Substitutions in a minibinder against a helix-turn-helix domain protein

The binder covers a surface of a helix-turn-helix domain protein where lysines and arginines surround a small hydrophobic patch on the target's strands.

Target sequence: MRREWTKDEETYMYRRYLNQSVKTTAKFLNRSISSVKHKARKMGLNHYYGERISAKTLAKCFHSDISVIVRWIDKYDLPCKKVKLKNQTRYLIDVAEFWKWAENHKEIINWKKYERETLFPEPSWICYEWKKDNGKPERHGNKITDFEKLSIKNMLRKGMSNKEIAKEIHRTYEATKHITKTVFC

Starting binder, 64 residues with two helices: SETIEERLERILEEMLDTLEEMGEVKEQMKEEGVSEEAQDIMLVAFQDLIDSADTVVDLIDKLQ

Backbone model:
């Protein structure tokens, strides 16, 4: 009988899975290798092997069509290795090179679509960019300020709901919901 | 009789076992100095199987 995954086990997975063998992880958690691999896939840890990733995989991390990645390669010089197959060309992207490139191309990337914690290691600046896009303000496009971020943190610590916070900061419920998911990054 | 979900879970387990073997083969190719072109093709094949396994996970989740 399979036991449910606890928060502590999920935390262990996030911290260790990409940096050690699946066998080591399974032994520590007292779970089967299959159970660990299945959970890792659900957690988005499919980048465990530390290799270049496909353009399709990168597009999935951005909930986008592969054409977006091809445009980044062709128009904006995203570094890649091209692999010619029988009737097609495939693209392999190094995650570290992606992040270095992305740091200088932040404006062309739709961070709203990025699935957090799918491209390890994430740079320190990603929390700011992710929150900026996900917190589109009702207030004529105003971005979340550092003061506003602190205020929202304090409201959450007081137990305020997303609805109450949205009213207080004069933003939509949806914008507030996105902000509160990420404010402690 | 075995359910569709049970069969898909077994299929997924086999796919994950294959991915582990492919990962070991990829490391062996590096160690033995197999051409970079061949290593790149192996990586593409590996990534395609990952994508298929992820789809099978999504299918299993939808059936629940």

All structures and effects described here are model predictions, with no experimental testing behind them. Each mutant is compared with the template, the best design so far. Three-letter names denote target residues unless assigned to the binder.

1. Valine 44, which rests on Val83, Arg90 and Leu92 from the binder's second helix, changes to isoleucine. Computed binding goes up, and this mutant becomes the template. Isoleucine keeps those partners, and its extra carbon probably fills the patch better. The binder also shifts, so that its Asp40 pairs with Arg52 and its Gln47 reaches Ile53 and the Ser54 backbone.

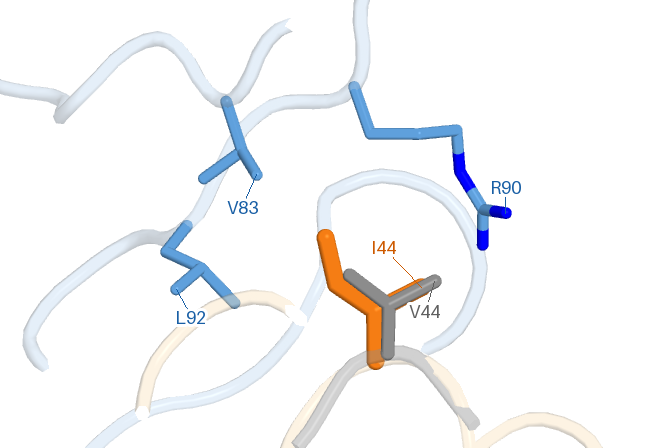
Valine 44 to isoleucine beside Val83, Arg90 and Leu92, with the old side chain gray, the new one orange and target residues blue. Dashes in these pictures mark polar contacts in a single prediction; only those that persist from model to model count as bonds in the text.

2. This mutant combines glutamate 24 to aspartate, glutamine 47 to arginine and aspartate 48 to alanine. The glutamate has no lasting contact, the glutamine hydrogen-bonds to Arg52, Ser54 and Thr57, and the aspartate pairs with Arg90. Computed binding falls sharply, with no reliable placement of the binder. Adding positive charge while removing an acid probably suits this basic surface poorly.

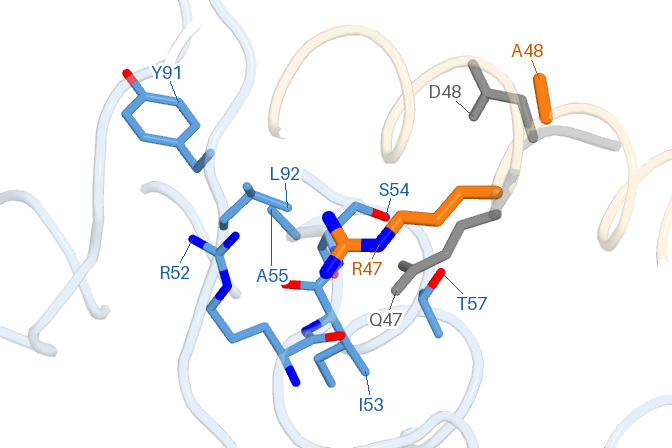
Glutamine 47 to arginine and aspartate 48 to alanine, near Arg52, Ser54 and Thr57.

3. Glutamate 24 to aspartate now accompanies aspartate 40 to leucine and aspartate 48 to glutamate. Aspartate 40 forms salt bridges with Arg52 and Lys81, and aspartate 48 with Arg90. The combination is predicted to be deleterious, and the binding arrangement is uncertain. Leucine cannot form salt bridges, and the longer glutamate may fit Arg90 poorly.

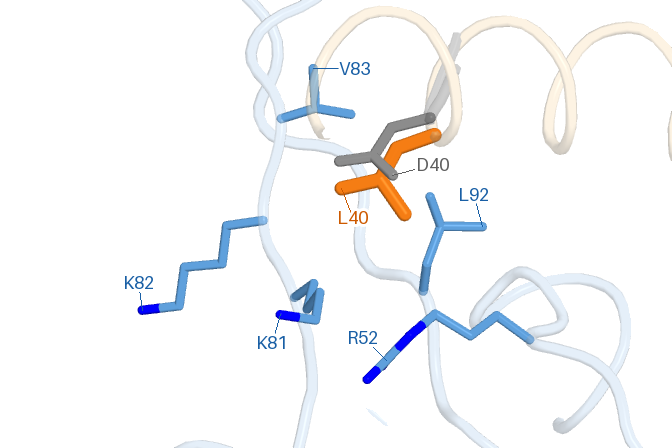
Aspartate 40 to leucine, with Arg52, Lys81, Val83 and Leu92.

4. The only substitution is aspartate 48 to histidine, at the binder's salt bridge to Arg90. Computed binding drops steeply, and no dependable complex emerges. Histidine is bulkier and normally uncharged, which suggests that a small acid matters here.

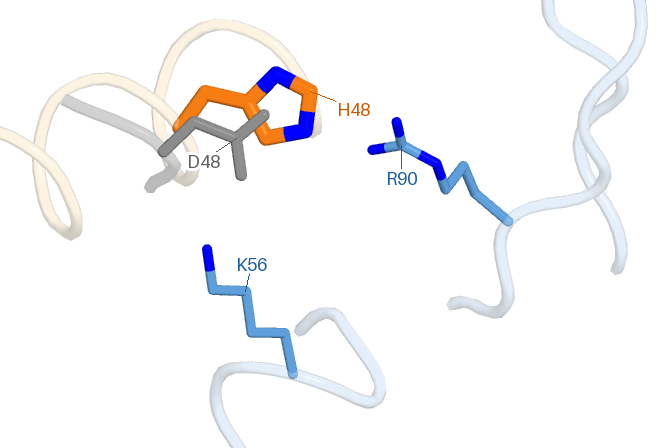
Aspartate 48 to histidine, with Lys56 and Arg90.

5. In the first helix, leucine 16 changes to isoleucine and glutamate 20 to aspartate. The leucine lies against His38 and Arg41, while the glutamate grazes Ser34. Computed binding rises, and both substitutions are kept. With the binder repositioned, isoleucine touches Lys37 and His38, and aspartate forms a salt bridge with Lys37. That pairing may help, though neither substitution is tested alone.

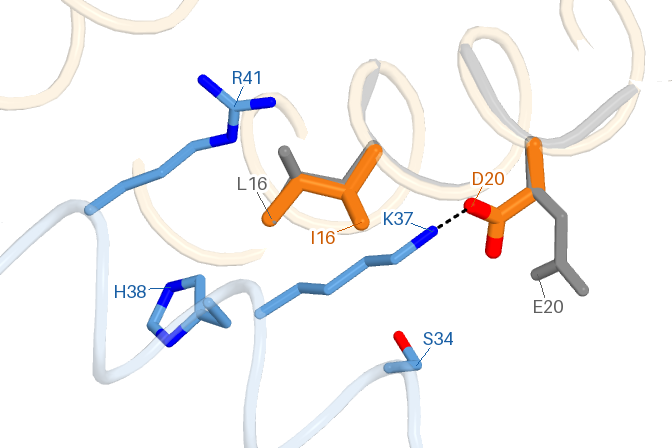
Leucine 16 to isoleucine and glutamate 20 to aspartate, with Ser34, Lys37, His38 and Arg41.

6. Isoleucine 41, against Leu85, changes to leucine, and isoleucine 44, on Val83, Arg90 and Leu92, to tyrosine. The pair is predicted to be strongly deleterious, leaving the binder without a convincing position. A tyrosine ring may be too large for the patch, although the leucine could contribute too.

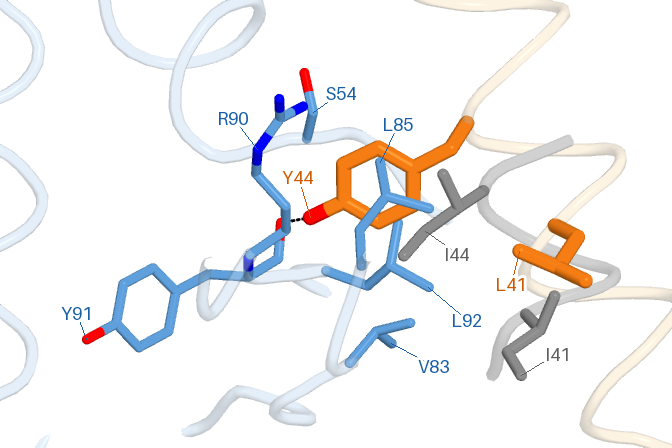
Isoleucine 41 to leucine and isoleucine 44 to tyrosine, with Val83, Leu85, Arg90 and Leu92.

7. Next come leucine 12 to isoleucine and leucine 19 to phenylalanine. The first leucine contacts His38, and the second just brushes Arg41. Computed binding goes down a long way. Neither new side chain holds a target contact, but such small losses hardly explain so large an effect.

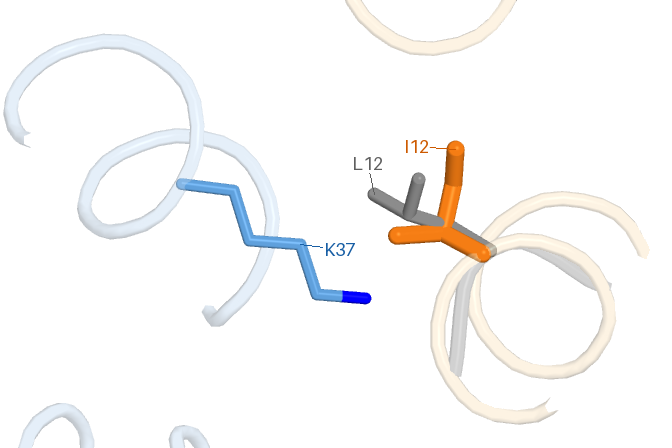
Leucine 12 to isoleucine, with Lys37.

8. Aspartate 40 changes to serine at a site that pairs with Arg52 and Lys81 and touches Val83 and Leu92. Computed binding goes down. Serine retains only Val83, and the binder's Glu36 switches from Lys81 to Arg52. Two neighboring positive charges probably call for an acid at position 40, consistent with mutant 3.

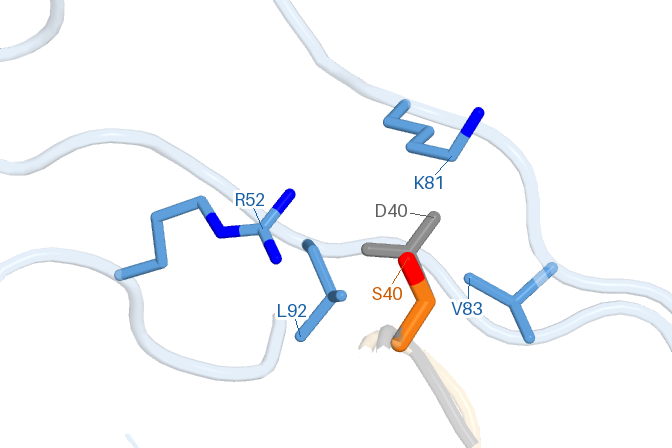
Aspartate 40 to serine, with Arg52, Lys81, Val83 and Leu92.

9. This mutant carries glutamate 9 to lysine and aspartate 54 to glutamate. Glutamate 9 engages His38 and Lys42, while aspartate 54 pairs with Arg41 and Lys60. A large loss of binding is predicted. The binder moves, the lysine finds no stable partner, and the new glutamate keeps only Lys60. Losing two salt bridges is a plausible cause.

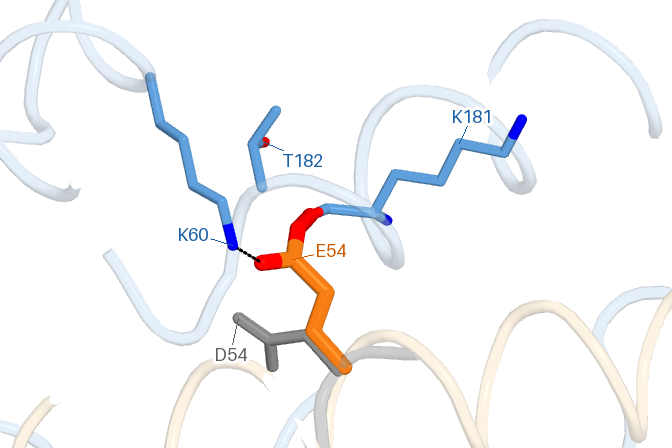
Aspartate 54 to glutamate, with Lys60, Lys181 and Thr182.

10. The substitutions are isoleucine 16 to proline, isoleucine 44 to valine and aspartate 51 to glutamine. The old residues contact, respectively, Lys37 and His38, the hydrophobic patch, and Lys56 and Lys60. Computed binding plunges, and the complex cannot be placed with confidence. Proline may disrupt the first helix, while valine undoes the substitution from mutant 1.

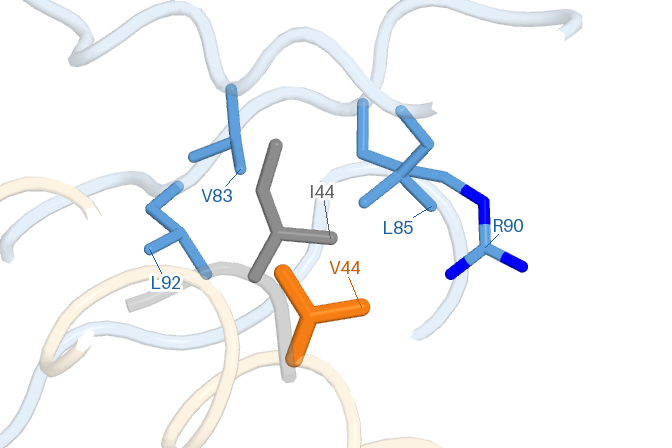
Isoleucine 44 to valine, with Val83, Leu85, Arg90 and Leu92.

11. Glutamate 5 changes to lysine, aspartate 20 back to glutamate, and glutamine 64 to serine. Only the aspartate has a steady partner, Lys37. The set is predicted to be beneficial, and all three join the template. The binder resettles, with its Glu20 bridging Arg15 and Arg16 and its Ile16 against Arg16, Gln20, Thr24 and Phe28. Positions 5 and 64 stay out of contact. This new seating may explain the gain, which no single substitution can claim.

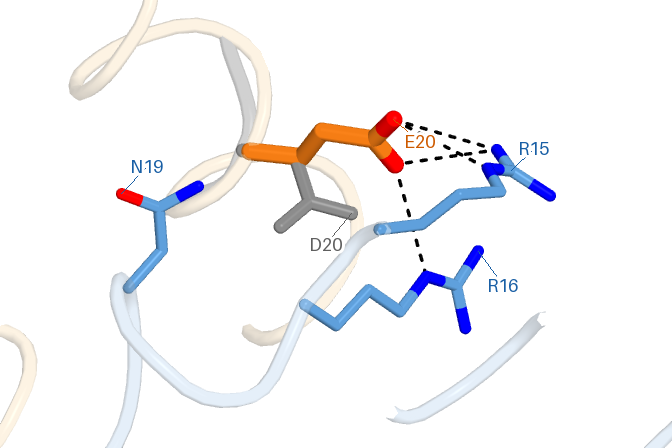
Aspartate 20 to glutamate, with Arg15, Arg16 and Asn19.

12. Isoleucine 16, in the seat just described, changes to asparagine, and valine 57, against Lys23, Thr24 and Lys27, to glutamine. Computed binding is much weaker. The binder shifts, asparagine hydrogen-bonds to Arg41, glutamine loses touch, and the salt bridges to Arg15 and Arg16 disappear. Nonpolar packing at one or both positions probably holds this arrangement together.

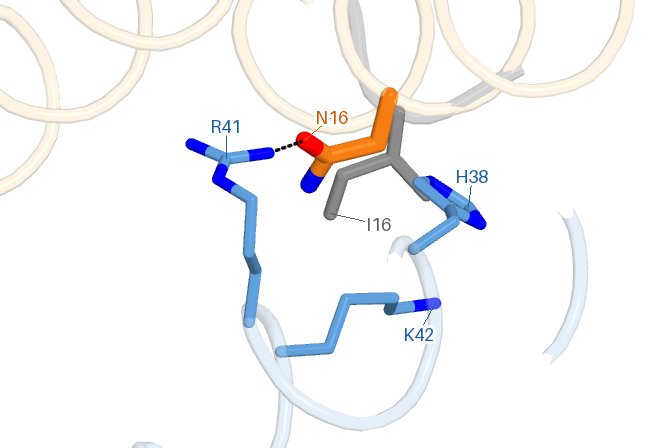
Isoleucine 16 to asparagine, with His38, Arg41 and Lys42.

13. Leucine 43 to tyrosine is paired with aspartate 54 to glutamate. The leucine lies on Arg52 and Leu92, and the aspartate now hydrogen-bonds to Ser21 and Thr24 and pairs with Lys60. The predicted effect is severely deleterious, with no trustworthy binding arrangement. Either larger side chain could crowd a close-fitting site.

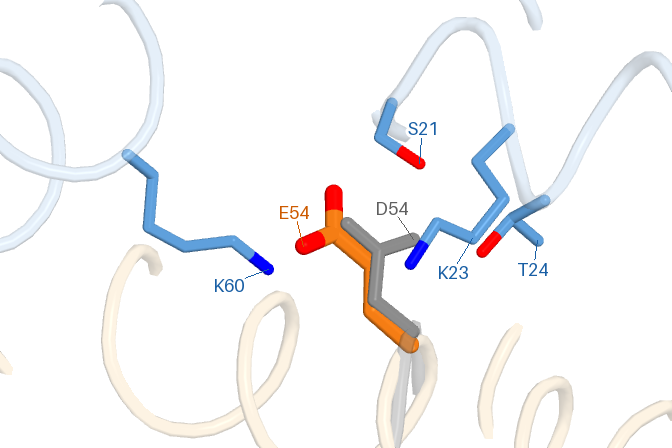
Aspartate 54 to glutamate, with Ser21, Lys23, Thr24 and Lys60.

14. Methionine 29, with no regular target contact, changes to alanine, and phenylalanine 46, against Asn19, to histidine. Up goes computed binding, making this the template. Alanine remains out of contact, while histidine preserves the packing and adds a hydrogen bond to the Asn19 backbone. The binder's Glu27 also no longer sits close to the like-charged Glu51. Either effect could contribute.

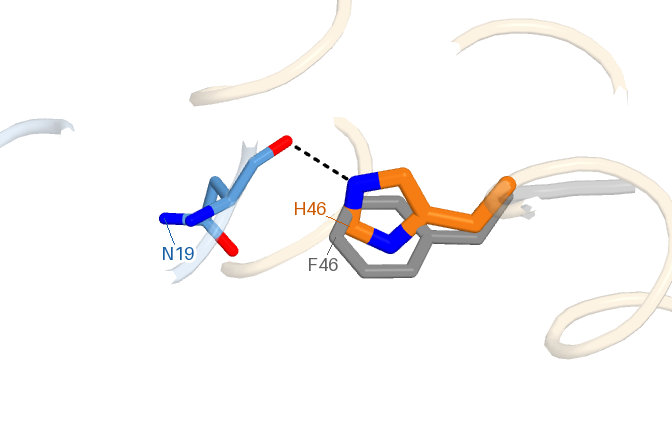
Phenylalanine 46 to histidine, beside Asn19.

15. Two acids become amides: glutamate 20 to glutamine and aspartate 51 to asparagine. The former pairs with Arg15 and Arg16, the latter with Lys56 and Lys60. The change is predicted to be roughly neutral, so the template stays. Glutamine hydrogen-bonds to Asn19 and the Arg15 backbone, and asparagine rests on Lys60. These contacts may offset the lost salt bridges.

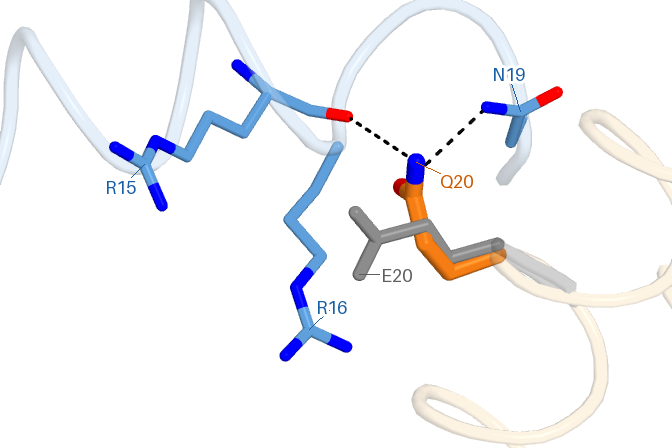
Glutamate 20 to glutamine, with Arg15, Arg16 and Asn19.

16. Glutamate 20 to lysine joins leucine 43 to arginine and isoleucine 44 to valine. The glutamate engages Arg15 and Arg16, the leucine Arg52 and Leu92, and the isoleucine the hydrophobic patch. Computed binding falls heavily, and the binder's position is unresolved. Both new positive charges would face target arginines, making repulsion a likely factor.

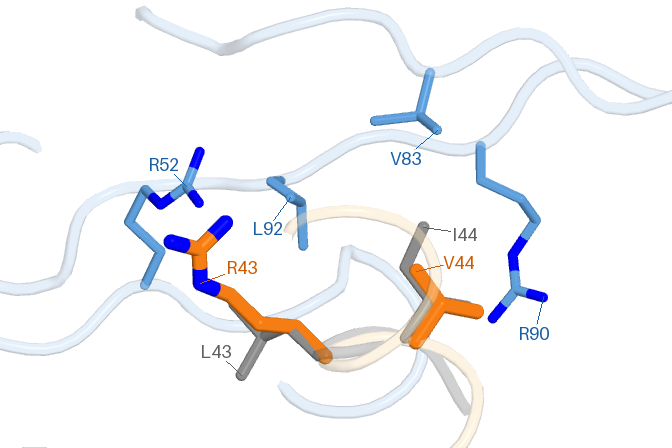
Leucine 43 to arginine and isoleucine 44 to valine, with Arg52, Val83, Arg90 and Leu92.

17. Leucine 43 changes to glutamine and isoleucine 44 to valine, both at the hydrophobic patch, while aspartate 61, paired with Lys27, changes to proline. Together they are predicted to be highly deleterious. Glutamine hydrogen-bonds to the Arg52 backbone and valine keeps its neighbors, but proline loses Lys27, and the binder's Ile16 moves back toward His38 and Arg41. Poorer packing and a distorted helix end may both matter.

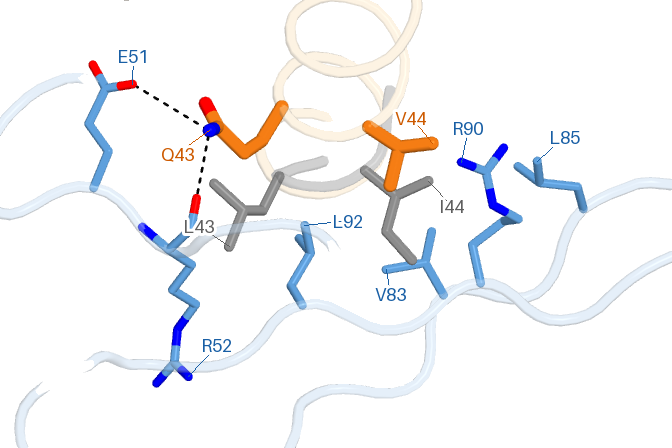
Leucine 43 to glutamine and isoleucine 44 to valine, with Arg52, Val83, Arg90 and Leu92.

18. Glutamate 36, paired with Lys81, changes to methionine, and isoleucine 44, on Val83, Arg90 and Leu92, to glutamate. Computed binding declines greatly. Methionine only skims Arg52 and Lys81, while the new glutamate pairs with Arg90 but leaves Val83. That salt bridge apparently cannot repay losing another and placing a charge on a nonpolar patch.

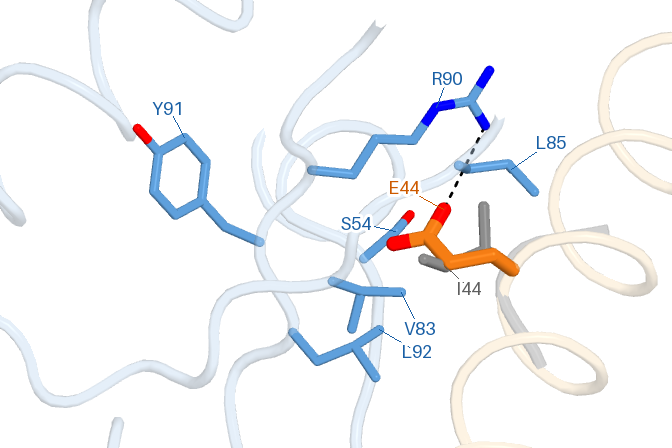
Isoleucine 44 to glutamate, with Val83, Leu85, Arg90 and Leu92.

The best design is mutant 14, with a confidently modelled interface and computed binding far above the start. Its net substitutions are glutamate 5 to lysine, leucine 16 to isoleucine, methionine 29 to alanine, valine 44 to isoleucine, phenylalanine 46 to histidine and glutamine 64 to serine.

Final sequence: SETIKERLERILEEMIDTLEEMGEVKEQAKEEGVSEEAQDIMLIAHQDLIDSADTVVDLIDKLS

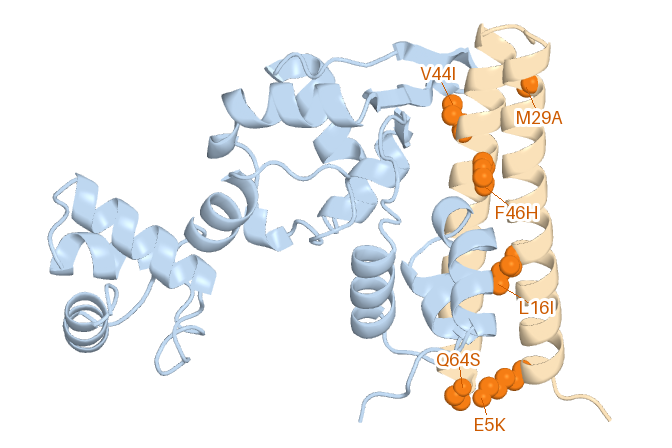
The final complex, with the target pale blue, the binder pale orange and side chains that differ from the start as orange spheres.

The predictions favor aliphatic side chains surrounded by well-placed acids. Single substitutions give the clearest evidence, supporting the binder's Ile44 on Val83, Arg90 and Leu92, its Asp40 beside Arg52 and Lys81, and its Asp48 facing Arg90. Combined substitutions suggest keeping nonpolar residues at binder positions 16, 43 and 57, aspartate at 54, and hydrogen-bonding side chains at 46 and 47. Positions 20 and 51 accept acids or the amides tested. The predictions weigh against positive charges facing the target's arginines, bulky or charged residues on the hydrophobic patch, and prolines within the helices.